The target is a PAS domain-containing protein from Lactobacillus, possibly a single domain of it.

Target sequence: MSGKGQAQRYSGQGQKHLRAQLGFTLHDIASNIPVALMIYSQEDGRILFVNQGTLQLLGYDNLWDFYDEVNTQAVHVVAPRDLQRVTDWLKKFKDNQQESDQLKYRVINRGGGEIKVLANFHLVENPHYGPIIYQTLMTI

Starting minibinder sequence: RRRRAELYRENAAAVEEELALLDPDRDADFIAEVREIVEELRDSGLDAVSLQAIFFAILTRIGEVRAQ

All the structures and binding outcomes here come from computation, and none is a measurement.

## Candidate 1: E33K

Binder Glu33, in helix 2, rests against target Gln15 and Leu18. What happens when E33K reverses its charge?

The substitution is predicted to be very harmful, leaving no reliable binding arrangement. Target Lys16 and Arg19 lie nearby, so another positive charge may be repelled.

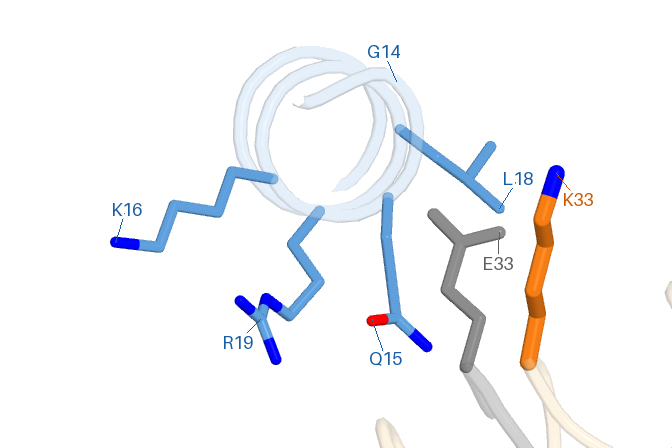
E33K near target Gln15, Lys16, Leu18 and Arg19, with the old side chain in gray, the new one in orange and target residues in blue. The close-ups each come from a single predicted structure, whose polar contacts are dashed; some don't hold up in repeat predictions, and the text doesn't count them.

## Candidate 2: G63M

In helix 3, binder Gly63 only grazes target Pro127. How does a long, flexible side chain fare with G63M?

The prediction is severe harm, and the binder's placement becomes uncertain. Glycine has no side chain, and the helix may pass too close to the target's loop to admit methionine.

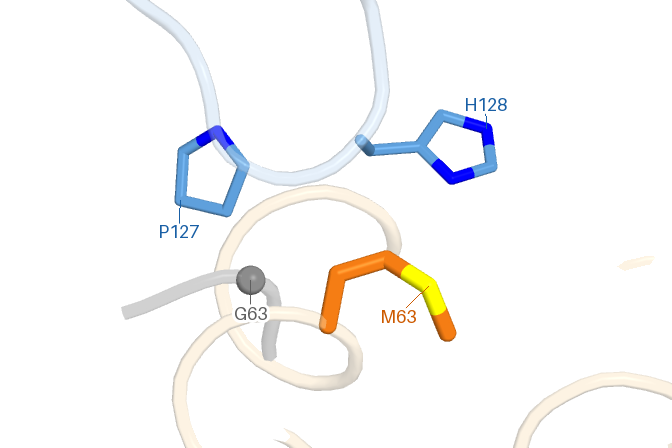
G63M beside target Pro127 and His128.

## Candidate 3: L59V

Binder Leu59, in helix 3, lies against target His128 and Tyr129. What does shortening it with L59V do?

It is predicted to be harmful. Valine touches the same residues, but probably fills the space less well, and its branching near the backbone is less suited to a helix.

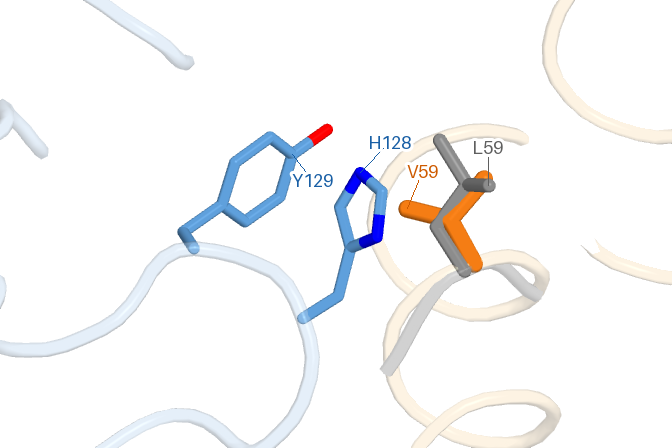
L59V with target His128 and Tyr129.

## Candidate 4: G63Y

G63Y puts an aromatic ring where binder Gly63 brushes target Pro127. Does that suit the site?

This is predicted to be highly harmful, with no dependable complex emerging. Rings often stack well on proline, but the result fits a site with little room.

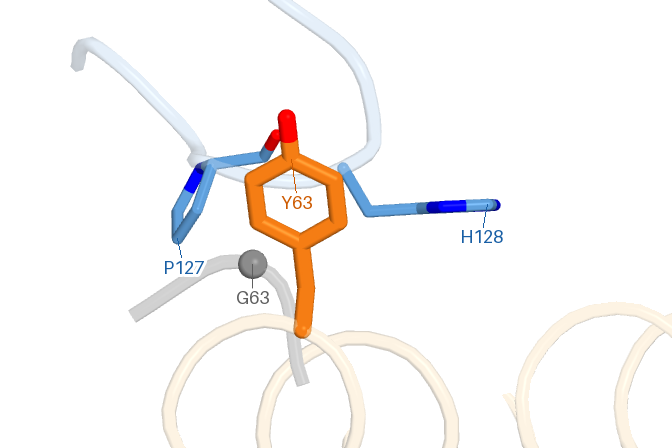
G63Y next to target Pro127 and His128.

## Candidate 5: S50E

Binder Ser50, early in helix 3, lightly touches target Leu26 and Ala30. What comes of the longer, acidic side chain in S50E?

The substitution is predicted to be helpful and is carried forward. Glutamate only skims target Ala30 and Ser31, so contacts do not explain the gain. It may stabilize the binder, since glutamate is favorable near the start of a helix.

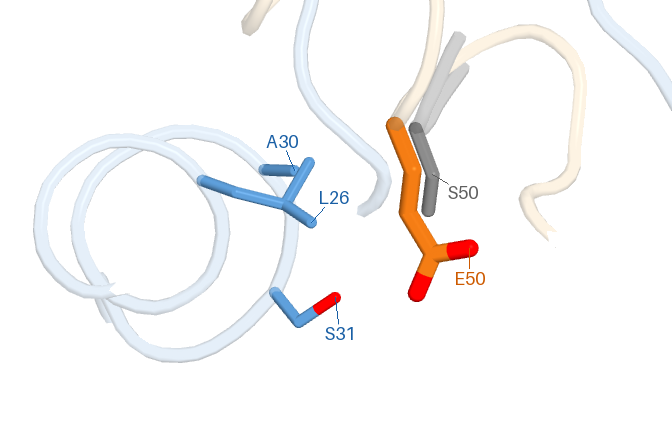
S50E near target Leu26, Ala30 and Ser31.

## Candidate 6: G63N

In the best design so far, binder Gly63 grazes target Pro127 and His128. How does a modest polar side chain do in G63N?

The model finds it very harmful. Asparagine contacts both residues and hydrogen-bonds to His128, but binder Glu18 loses its own bond to that histidine. Binder Gln52 and Phe56 also lose contact with target Phe49 and Leu48, respectively. Even this side chain seems to push the helix out of place.

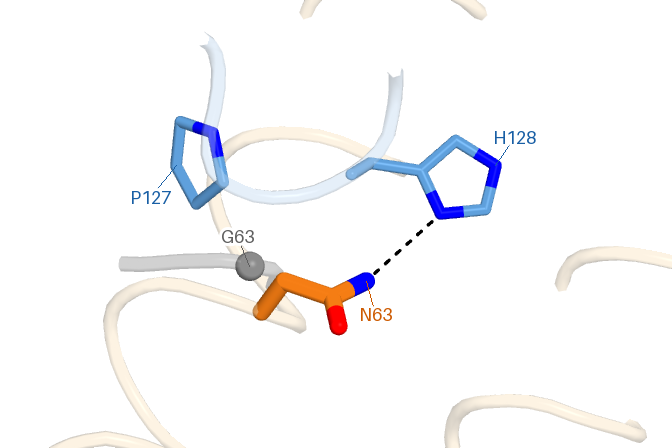
G63N with target Pro127 and His128.

## Candidate 7: E18A

Binder Glu18, in helix 1, leans on target His128 and hydrogen-bonds to it. What follows from trimming it with E18A?

E18A is predicted to be helpful, and it joins the best design so far. Alanine scarcely reaches His128, and binder Glu33 and Arg66 lose hydrogen bonds to the target backbone. These losses cannot account for a gain, though alanine's strong preference for helices might.

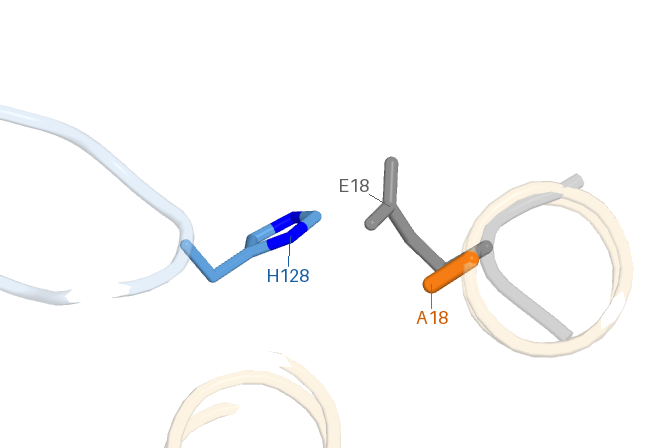
E18A beside target His128.

## Candidate 8: E40Y

Binder Glu40, in helix 2, forms a salt bridge with target Arg19. Can the tyrosine of E40Y take its place?

The exchange is predicted to be harmful. Tyrosine finds no lasting partner, and binder Ile37 also loses contact with Arg19. The charge pair probably holds the arginine against this helix.

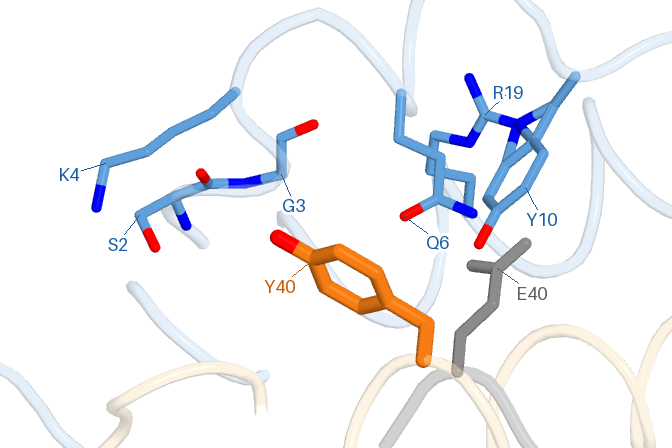
E40Y with target Lys4, Tyr10 and Arg19.

## Candidate 9: E36Y and E64N

At this stage binder Glu36, in helix 2, has no stable target contact, while Glu64, in helix 3, rests on target Pro127. How do E36Y and E64N fare together?

The pair is predicted to be harmful, although Tyr36 meets target Arg19 and Asn64 still touches Pro127. Losing an acid near the arginine could matter, as could asparagine's poor fit in helices, but the two effects cannot be separated.

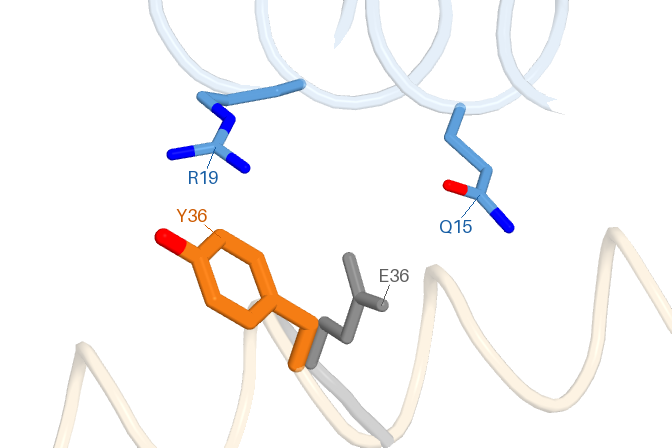
E36Y near target Gln15 and Arg19.

## Candidate 10: E33H and T60L

Binder Glu33 contacts target Gln15 and Leu18. Binder Thr60, in helix 3, hydrogen-bonds to target Asn126 and touches Pro127. What is the effect of E33H with T60L?

Predicted binding is badly harmed, and no trustworthy arrangement remains. Histidine removes a negative charge, while leucine adds bulk and cannot make threonine's hydrogen bond. Either or both may be responsible.

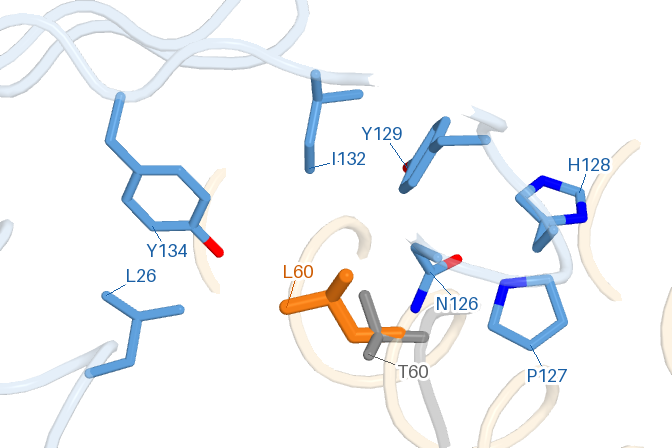
T60L among target Asn126, Pro127, His128 and Tyr129.

## Candidate 11: L59Y

What if L59Y enlarges binder Leu59, which sits against target His128 and Tyr129?

The larger residue is predicted to be harmful. It keeps both partners, and contacts even appear elsewhere, including a salt bridge from binder Glu36 to target Arg19. The contacts leave the loss unexplained, but with valine also worse, leucine's size and shape seem to matter.

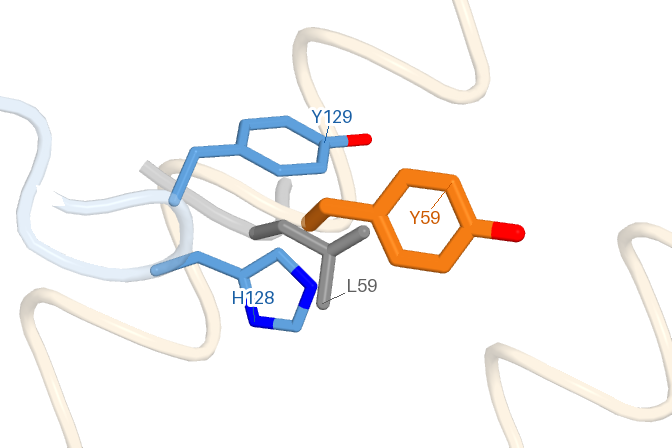
L59Y against target His128 and Tyr129.

## Candidate 12: A48G and A53G

In helix 3, binder Ala48 touches target Leu63 and Trp64, and Ala53 touches target Leu26 and Phe49. What happens when A48G and A53G remove both methyl groups?

Together they are predicted to be helpful, and both are kept. The glycines only brush those partners, but binder Arg4 now reaches target Trp64 and binder Ile54 meets target Leu26. Less bulk may let the binder settle closer, though neither substitution can be credited alone.

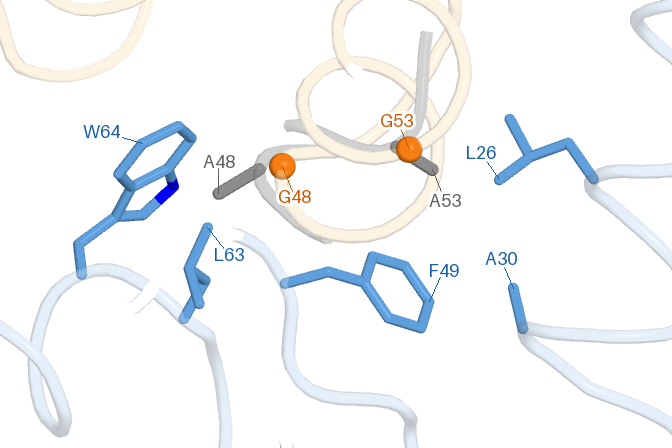
A48G and A53G with target Leu26, Phe49, Leu63 and Trp64.

## Candidate 13: E40I and F56H

Binder Glu40 pairs with target Arg19, and binder Phe56, in helix 3, nestles among target Ile39, Leu48, Tyr129 and Ile132. How does the design respond to E40I with F56H?

The combination is predicted to be severely harmful, and the model cannot place the binder with confidence. Isoleucine cannot form the salt bridge, and histidine brings a smaller, polar ring to a hydrophobic pocket. Both could contribute.

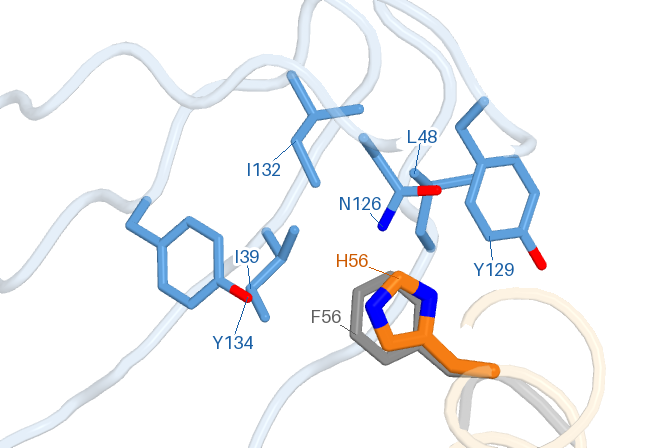
F56H laid onto the earlier design's pose, among target Ile39, Leu48, Tyr129 and Ile132.

## Candidate 14: D25E and F56K

Binder Asp25 lies in a loop without lasting target contact, while Phe56 occupies the pocket of target Ile39, Leu48, Tyr129 and Ile132. What do D25E and F56K do?

Great harm is predicted, with no credible binding arrangement. Burying lysine's charge among hydrophobic residues is the likelier cause, since D25E is conservative, but neither is tested alone.

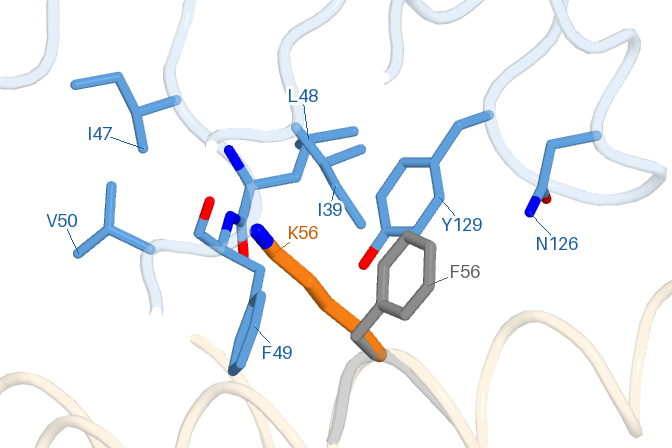
F56K laid onto the earlier design's pose, near target Ile39, Leu48 and Tyr129.

## Candidate 15: V49Q

Binder Val49, in helix 3, sits against target Phe49 and Asn51. How does the longer, polar residue of V49Q compare?

It is predicted to be harmful. The glutamine hydrogen-bonds to target Gln52, and the binder's own Gln52 gains a bond to the backbone of target Leu48. These apparently fail to repay the loss of valine's compact, nonpolar fit.

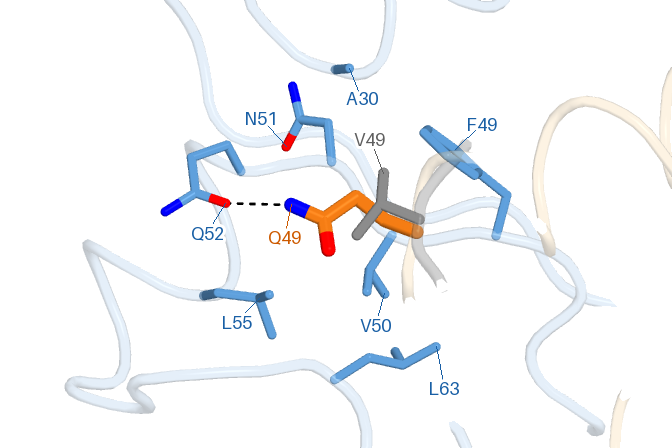
V49Q with target Phe49, Asn51 and Gln52.

## Candidate 16: L7F and A14E

In helix 1, binder Leu7 touches target Trp64, and Ala14 has no consistent partner. What results from L7F with A14E?

These substitutions are predicted to be helpful, and both enter the best design so far. Phe7 lies against target Trp64 and Tyr67, while Glu14 forms a salt bridge with target Arg46 and a hydrogen bond with His128. Binder Arg3 also gains contact with Tyr67, and Leu51 with Trp64. Aromatic packing and charge pairing may both anchor helix 1, in unknown proportions.

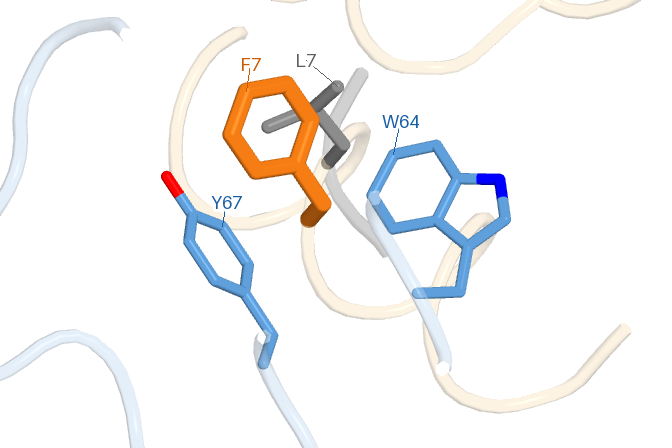
L7F beside target Trp64 and Tyr67.

## Candidate 17: R4M

Binder Arg4, in helix 1, rests on target Trp64. Does removing its charge with R4M matter?

R4M is predicted to be harmless but no real improvement, so arginine stays. Methionine keeps the contact, suggesting that the charge is dispensable. Elsewhere, binder Glu33 gains contacts with target Gly14 and Gln15, while Glu36 loses its salt bridge to target Arg19.

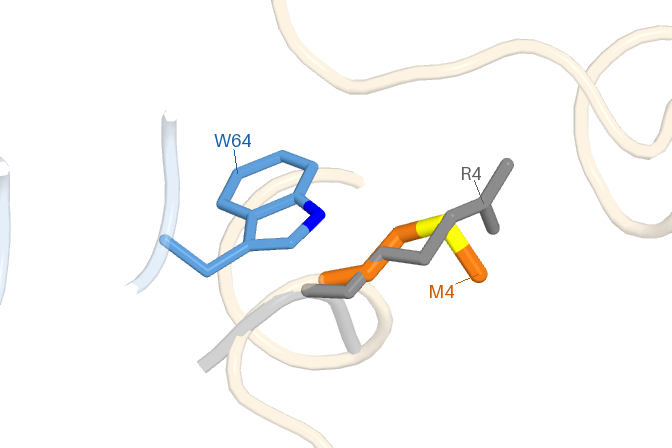
R4M against target Trp64.

## Candidate 18: R4Y

What if R4Y instead puts a ring where binder Arg4 meets target Trp64?

The prediction is essentially unchanged, making this substitution harmless, and it is not adopted. Tyrosine also contacts Trp64, and binder Arg66 regains a hydrogen bond to the backbone of target Pro127. The position seems to accept varied large side chains.

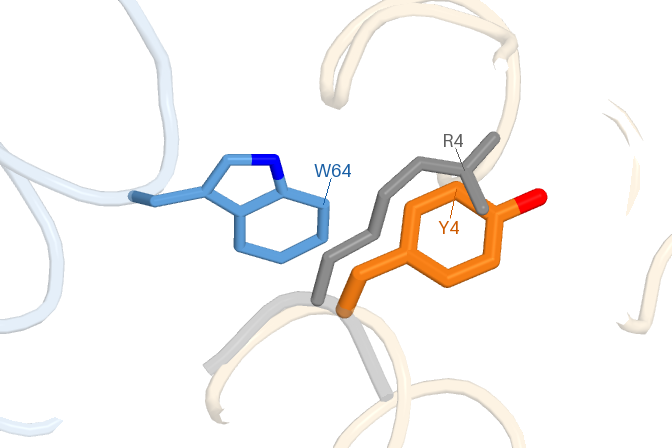
R4Y against target Trp64.

## What the target wants

The best design overall is candidate 16, which carries L7F, A14E, E18A, A48G, S50E and A53G. It is predicted to be far better than the start, with a confidently modelled interface.

Final sequence: RRRRAEFYRENAAEVEEALALLDPDRDADFIAEVREIVEELRDSGLDGVELQGIFFAILTRIGEVRAQ

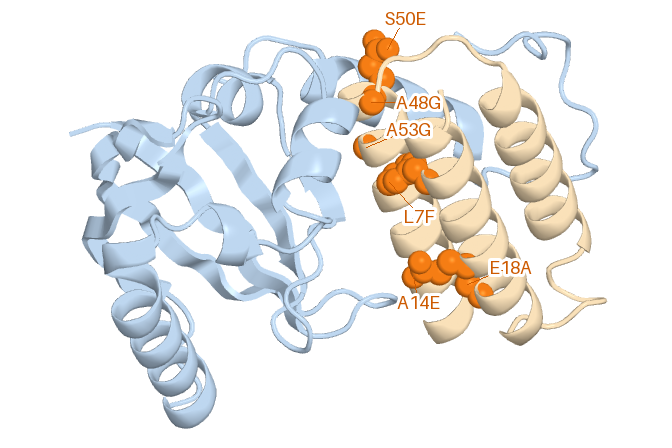
The whole final complex, with the target in pale blue, the binder in pale orange and side chains that differ from the start as orange spheres.

The predictions favor a closely fitted helix 3. Binder Val49 suits target Phe49, Leu59 suits target His128 and Tyr129, and Phe56 fills the hydrophobic pocket around target Ile39 and Ile132. Binder Thr60 supplies a hydrogen bond to target Asn126, although its role, like that of Phe56, is tested only alongside other substitutions. Glycine is favored at binder position 63 and, as a pair, at 48 and 53, with glutamate at 50.

On helix 2, the predictions favor acids at binder positions 33 and 40, and possibly 36, facing the positive region around target Arg19. On helix 1, they favor Phe7 against target Trp64 and Tyr67 together with Glu14 toward target Arg46 and His128. Alanine is preferred at binder position 18, and position 4 is tolerant.

The predicted hazards are added bulk at binder position 63, a positive charge at 33, loss of the acid at 40, a long polar residue at 49, resizing Leu59 and, probably, polar or charged replacements for Phe56.